Designing a nanobody against human ribosomal protein eL38

The target is human large ribosomal subunit protein eL38.

Target sequence: MPRKIEEIKDFLLTARRKDAKSVKIKKNKDNVKFKVRCSRYLYTLVITDKEKAEKLKQSLPPGLAVKELK

Starting nanobody, numbered sequentially along the chain: QVQLVETGGGLVQPGGSLRLSCTASGFTFSKYSMNWVRQAPGKGLEWLSGILGLLDVIYYADSVKGRFTISRDNAKNTLYLQMNSLQPDDTAVYFCAKASYPASVGPEAIDEFDYWGQGTQVTVSS

The predicted pose of the binder on its target:
Amino acid sequence: MPRKIEEIKDFLLTARRKDAKSVKIKKNKDNVKFKVRCSRYLYTLVITDKEKAEKLKQSLPPGLAVKELK
Amino acid sequence: QVQLVETGGGLVQPGGSLRLSCTASGFTFSKYSMNWVRQAPGKGLEWLSGILGLLDVIYYADSVKGRFTISRDNAKNTLYLQMNSLQPDDTAVYFCAKASYPASVGPEAIDEFDYWGQGTQVTVSS
Repeated sequence: MPRKIEEIKDFLLTARRKDAKSVKIKKNKDNVKFKVRCSRYLYTLVITDKEKAEKLKQSLPPGLAVKELK
Repeated sequence: QVQLVETGGGLVQPGGSLRLSCTASGFTFSKYSMNWVRQAPGKGLEWLSGILGLLDVIYYADSVKGRFTISRDNAKNTLYLQMNSLQPDDTAVYFCAKASYPASVGPEAIDEFDYWGQGTQVTVSS
């Protein structure tokens, strides 16, 4: 069941959880979606600022699997 | 060479305030997360606060939330910790630490801090 995250701060906290397994990044026409898979839920952050999205990608925890989708 | 130098420690009475500074050199300061960690006498390390590099997102430990304020001045390569309402159990050596990765903040990230200052003593006593 997907859950929406509204703020970058909260997405990063979720991505640092021990049960966070992977992040998928999808660039759309008008936004970039970041989805972090944890044990129970998939958490989604939507960013419209492409520059902030690139900074967020560089700020993801080391060791977390990251996949950029077409 | 990465160097971190803490200043601003000292003796203060309960209820008092101190502002710690950490001057950094040898790396692109704005790119990396910076953290404050303390060690009370005979105790382990306690992470207090961190600020992410690229996004400037700030986190606090529950024990200091509302009393301590982290900030950074990228033009001066300086990290700050404003400490208010100090109590005797805040007595510790306070360290600034550079994370090896932009996102490394928090108590579980301590093993990812690759450079530490020498620490500055804070003593809260009557």

All structures and outcomes here are computed predictions, not measurements.

Can you tell me what L55→W, in the binder's CDR2, does to affinity? The starting design, our initial reference, has no reliable placement on the target, so its contacts are unknown.

Prediction: It lowers affinity. The tryptophan candidate cannot be placed reliably either, so no contact explains the decline.

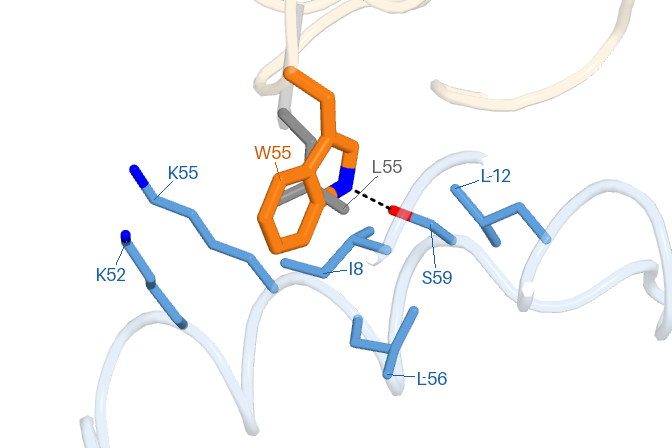
Binder L55→W near target I8, L12, K52, K55, L56 and S59, with the old side chain gray, the new one orange and target residues blue. Throughout, dashed lines are the polar contacts of just the one model drawn; the text goes by what most predictions agree on, which may be fewer bonds.

Relative to the reference, would L54→N + V105→I, in CDR2 and CDR3 respectively, raise or lower binding?

Prediction: Lower it, most likely. One position becomes polar and the other bulkier, but the binding mode stays uncertain and neither can be blamed individually.

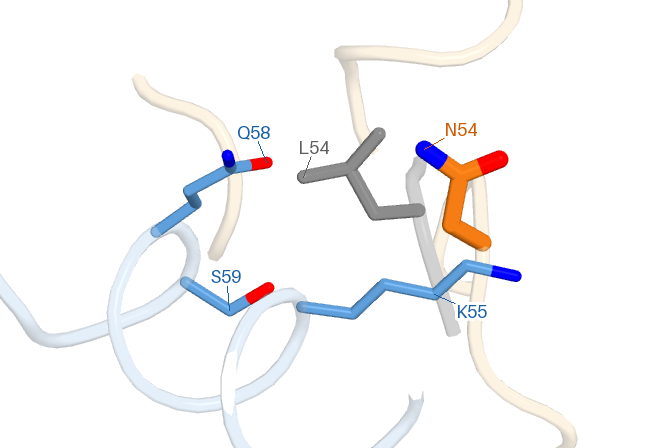
Binder L54→N near target K55, Q58 and S59.

Weaker or stronger: the binder with S100→Y + A103→I, which enlarges two small CDR3 residues?

Prediction: Slightly weaker. The extra bulk brings no dependable interface from which to read a cause.

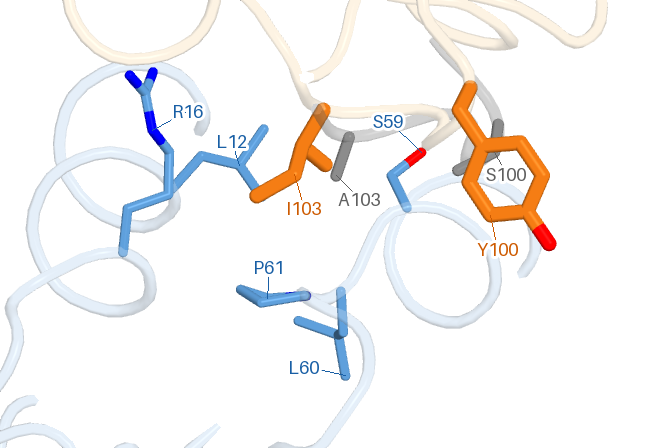
Binder S100→Y + A103→I with target L12, R16, S59, L60 and P61.

Suppose A103→I + E108→D are introduced into CDR3, enlarging a nonpolar side chain and shortening an acidic one. What happens to binding?

Prediction: Probably little change. The placement remains unresolved, and the starting design is still the reference.

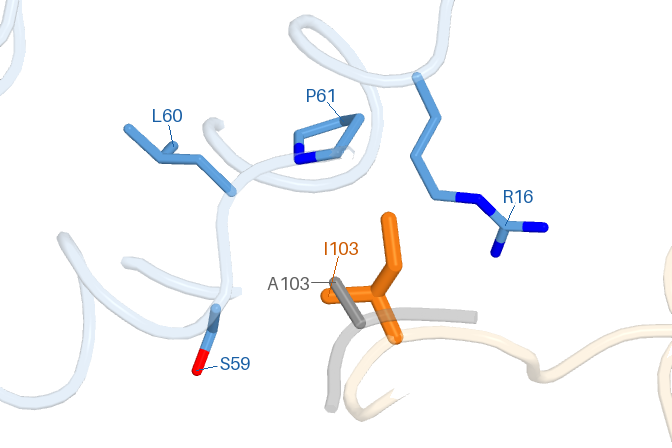
Binder A103→I near target R16, S59, L60 and P61.

Should I expect L52→T + A99→G + S100→Y + A103→I to boost binding? The first replacement lies in CDR2 and the others in CDR3.

Prediction: Yes, a large boost is likely, and this candidate becomes the reference. It has a credible interface, where binder I103 rests against target helix residues L12 and R16 and makes a backbone hydrogen bond to R16. Isoleucine suits both leucine and the hydrocarbon stretch of arginine. Binder T52, G99 and Y100 make no persistent contact. Since S100→Y + A103→I alone is slightly unfavourable, T52, G99 or both may let the loops adopt a shape that brings I103 into play.

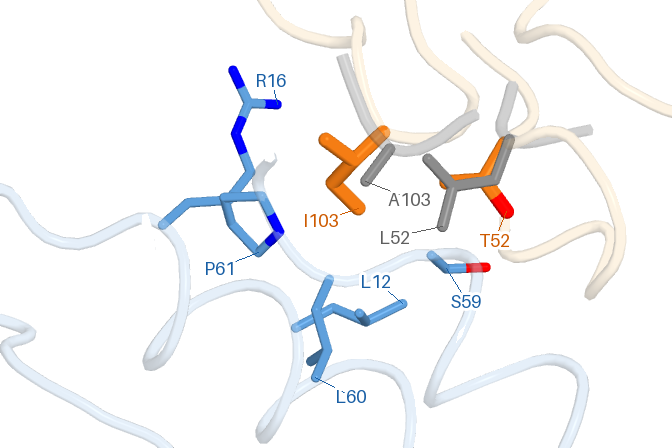
Binder L52→T + A103→I with target L12, R16, S59, L60 and P61.

Could you say whether G53→T + L55→Q + I103→E + V105→Y is favourable for binding? In CDR2, G53 grazes target S59, and L55 nestles among target I8, K52, K55 and L56. In CDR3, I103 lies against target L12 and R16, and both I103 and V105 make backbone hydrogen bonds to that arginine.

Prediction: No, highly unfavourable. The binder loses its reliable placement. Putting polar groups at 55 and 103 plausibly spoils hydrophobic packing, although added bulk at 53 or 105 could also contribute.

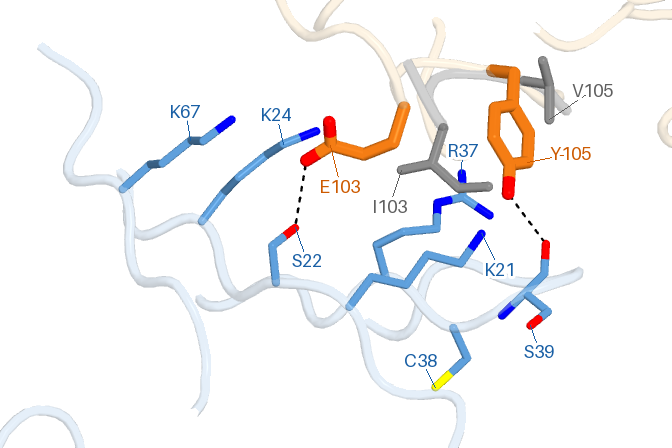
Binder I103→E + V105→Y near target K21, K24, R37 and K67, with the old binder superimposed on the new pose.

What does L54→D + I58→Q in CDR2 do to affinity? Binder L54 leans on target K55 and Q58, while binder I58 makes a backbone hydrogen bond to target K9.

Prediction: It lowers affinity sharply, leaving no trustworthy interface. Aspartate might seem a natural partner for lysine, but this spot may favour nonpolar contact along the lysine's stem. The replacement at 58 could equally be responsible.

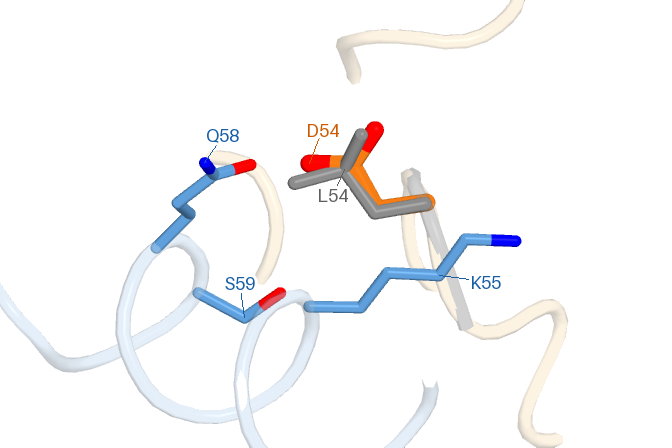
Binder L54→D near target K55, Q58 and S59.

Relative to the reference, would E108→D raise or lower binding? This CDR3 glutamate has no lasting contact with the target.

Prediction: Neither; binding is likely about the same, and the reference keeps E108. The aspartate also makes no lasting contact, which probably explains the tolerance. Binder I103 picks up a contact with target P61, without evident benefit.

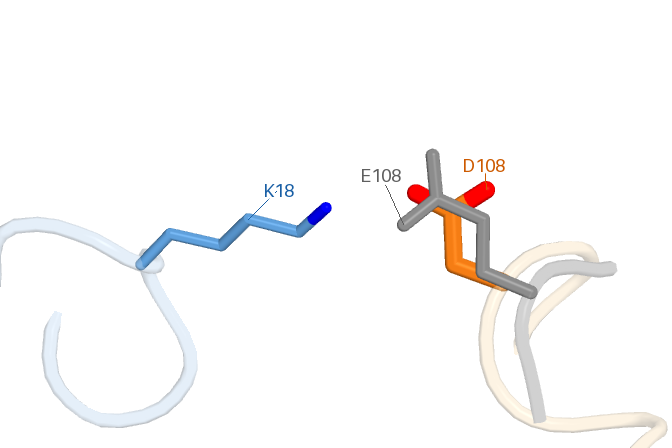
Binder E108→D with target K18.

Weaker or stronger: the binder with V57→Q + Y59→F + I103→S + V105→Q? In CDR2, V57 touches target K9 and L12, while Y59 lies against target K9 and L13 and hydrogen-bonds to the K9 backbone. In CDR3, I103 covers target L12 and R16 and, like V105, makes a backbone hydrogen bond to R16.

Prediction: Much weaker, with no dependable binding mode. Phenylalanine lacks tyrosine's hydrogen-bonding hydroxyl, and the other replacements turn nonpolar side chains polar. Both loops may lose their hold, but the individual effects cannot be separated.

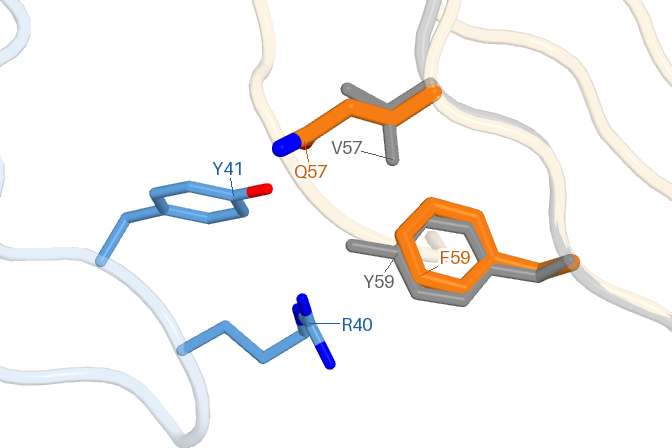
Binder V57→Q + Y59→F near target R40 and Y41, with the old binder superimposed on the new pose.

Suppose L54→Y is introduced into CDR2, where the leucine meets target K55 and Q58. What happens to binding?

Prediction: It probably weakens slightly. Tyrosine keeps both partners, but binder L55 loses target K52, and binder I103 trades its packing against target L12 and R16 for S59 and P61. The larger ring seems to nudge the binder into a somewhat poorer fit.

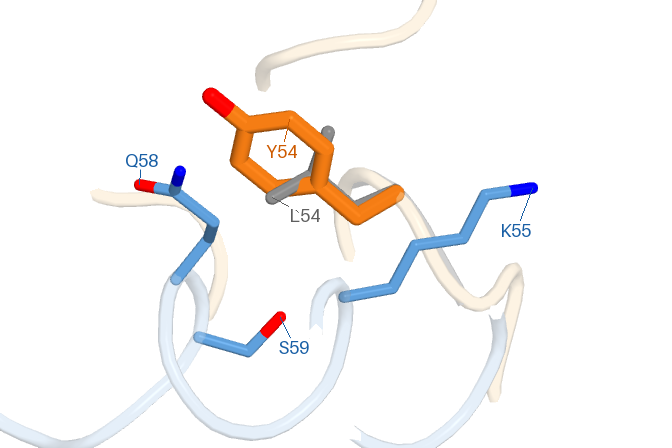
Binder L54→Y near target K55, Q58 and S59.

Should I expect S33→A + I58→P to boost binding? S33, in CDR1, has no persistent target contact, and I58, in CDR2, makes a backbone hydrogen bond to target K9.

Prediction: Yes, a slight boost is likely, and both replacements enter the reference. Binder A33 does not engage the target, and P58 only brushes target K9, so the contacts do not explain the gain. Proline may stiffen CDR2 helpfully, though neither replacement is tested alone.

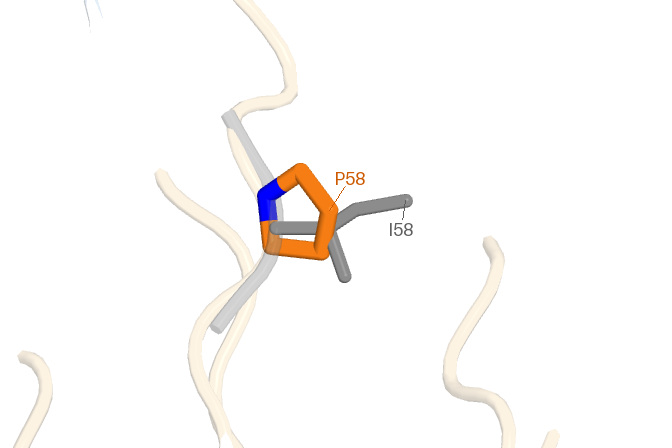
Binder I58→P, with no target residue close enough to draw.

Could you say whether A33→S + G99→A + Y100→R + I103→A is favourable for binding? Among these CDR1 and CDR3 residues, only I103 consistently touches the target, at L12 and R16.

Prediction: No, strongly unfavourable. The candidate can no longer be placed with confidence. Alanine at 103 offers less packing surface, restoring alanine at 99 may restrict the loop, and arginine adds positive charge against an already basic target. Any of these could contribute.

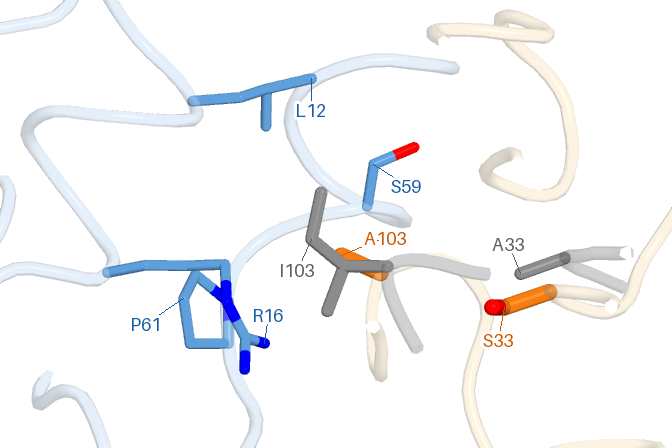
Binder A33→S + I103→A with target L12, R16, S59 and P61.

What does L54→S + L55→Q do to affinity? In CDR2, L54 touches target K55 and Q58, and L55 sits among target I8, K52, K55 and L56.

Prediction: It lowers affinity greatly, and the binding mode becomes uncertain. The paired leucines probably cover nonpolar surface on the target's helices, a job for which serine and glutamine are poorly suited.

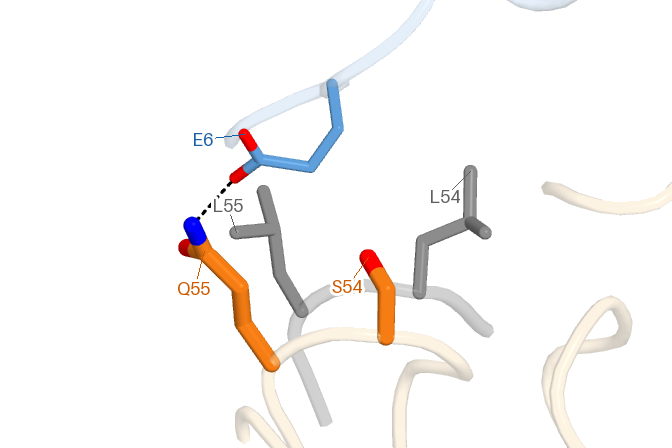
Binder L54→S + L55→Q near target E6, with the old binder superimposed on the new pose.

Relative to the reference, would L54→N + V57→L + I103→G + D111→G raise or lower binding? In CDR2, L54 meets target K55 and Q58, and V57 meets target K9. In CDR3, I103 rests on target L12 and R16, while D111 has no regular target partner.

Prediction: Lower it, most likely by a lot. No convincing interface remains. Lost hydrophobic packing at 54 and 103 is a plausible cause, and two new glycines may also leave CDR3 too flexible.

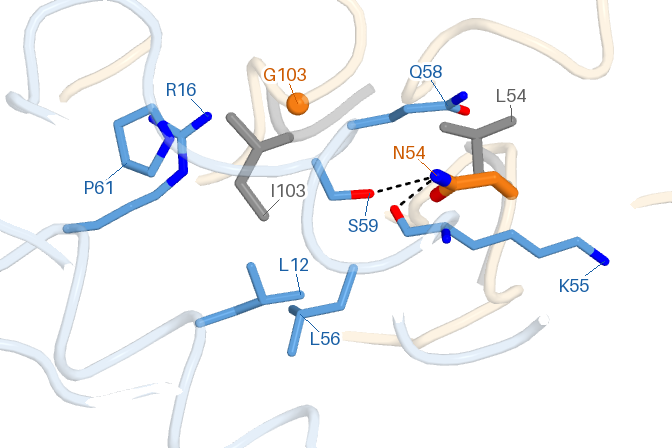
Binder L54→N + I103→G with target L12, R16, K55, Q58 and neighbouring residues.

Weaker or stronger: the binder with S104→A? This CDR3 serine makes no sustained contact with the target.

Prediction: Much stronger, and the candidate becomes the reference. Alanine makes no sustained contact either, but new packing appears elsewhere: binder V57 on target L12, and binder Y100 and Y101 on target loop residues P62 and P61, respectively. Removing the hydroxyl may let CDR3 settle so that its tyrosines reach the prolines, whose rings pair well with aromatic side chains.

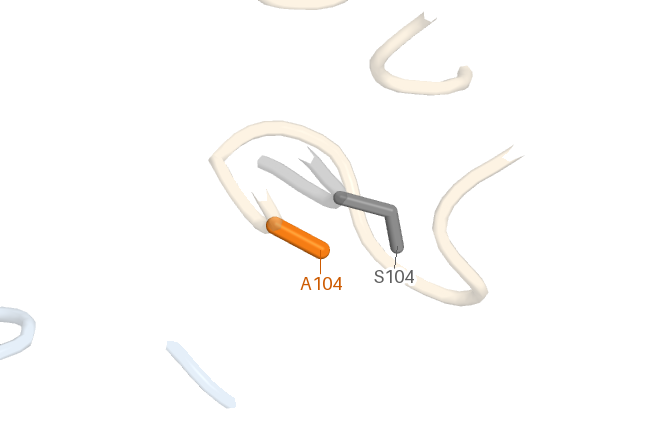
Binder S104→A, with no target residue close enough to draw.

This last candidate is the best overall, with a confidently modelled interface and far better predicted binding than the start. It carries S33→A + L52→T + I58→P + A99→G + S100→Y + A103→I + S104→A.

Final sequence: QVQLVETGGGLVQPGGSLRLSCTASGFTFSKYAMNWVRQAPGKGLEWLSGITGLLDVPYYADSVKGRFTISRDNAKNTLYLQMNSLQPDDTAVYFCAKGYYPIAVGPEAIDEFDYWGQGTQVTVSS

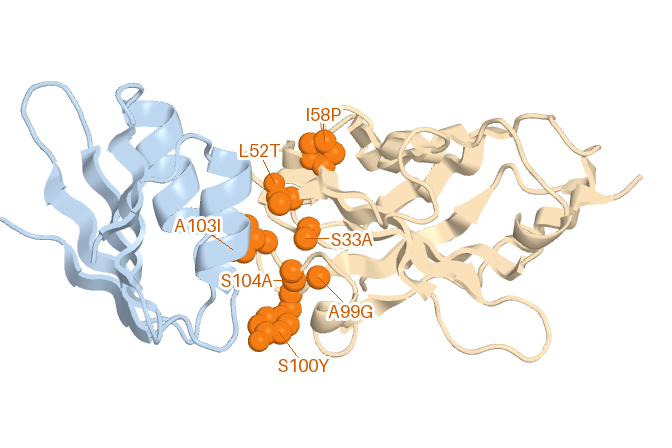
The whole final complex, with the target pale blue, the binder pale orange and side chains that differ from the start as orange spheres.

Although eL38 is rich in positive charge, the predictions favour a largely nonpolar binding face. In CDR2, they favour leucine at 54 against target Q58, leucine at 55 against target K52, K55 and L56, and valine at 57 against target K9 and L12. Binder Y59 lies on target K9 and L13 and hydrogen-bonds to the K9 backbone, while the backbone of binder P58 also bonds to K9 in the final model.

In CDR3, they favour isoleucine at 103, spanning target L12, R16, S59 and P61, and tyrosines at 100 and 101 against the target's P61 and P62 loop. Binder P102 touches target S59, and V105 makes a backbone hydrogen bond to target R16. Residues without contacts matter too, probably through loop shape: alanine at 104 is the clearest case, with T52, G99 or both also helping.

The predictions argue against polar or acidic replacements at binder positions 54, 55 and 103, and against shrinking 103, though that evidence comes from combined replacements. Larger is not automatically better either: tyrosine at 54 is slightly disfavoured, and tryptophan at 55 is predicted to weaken the starting design.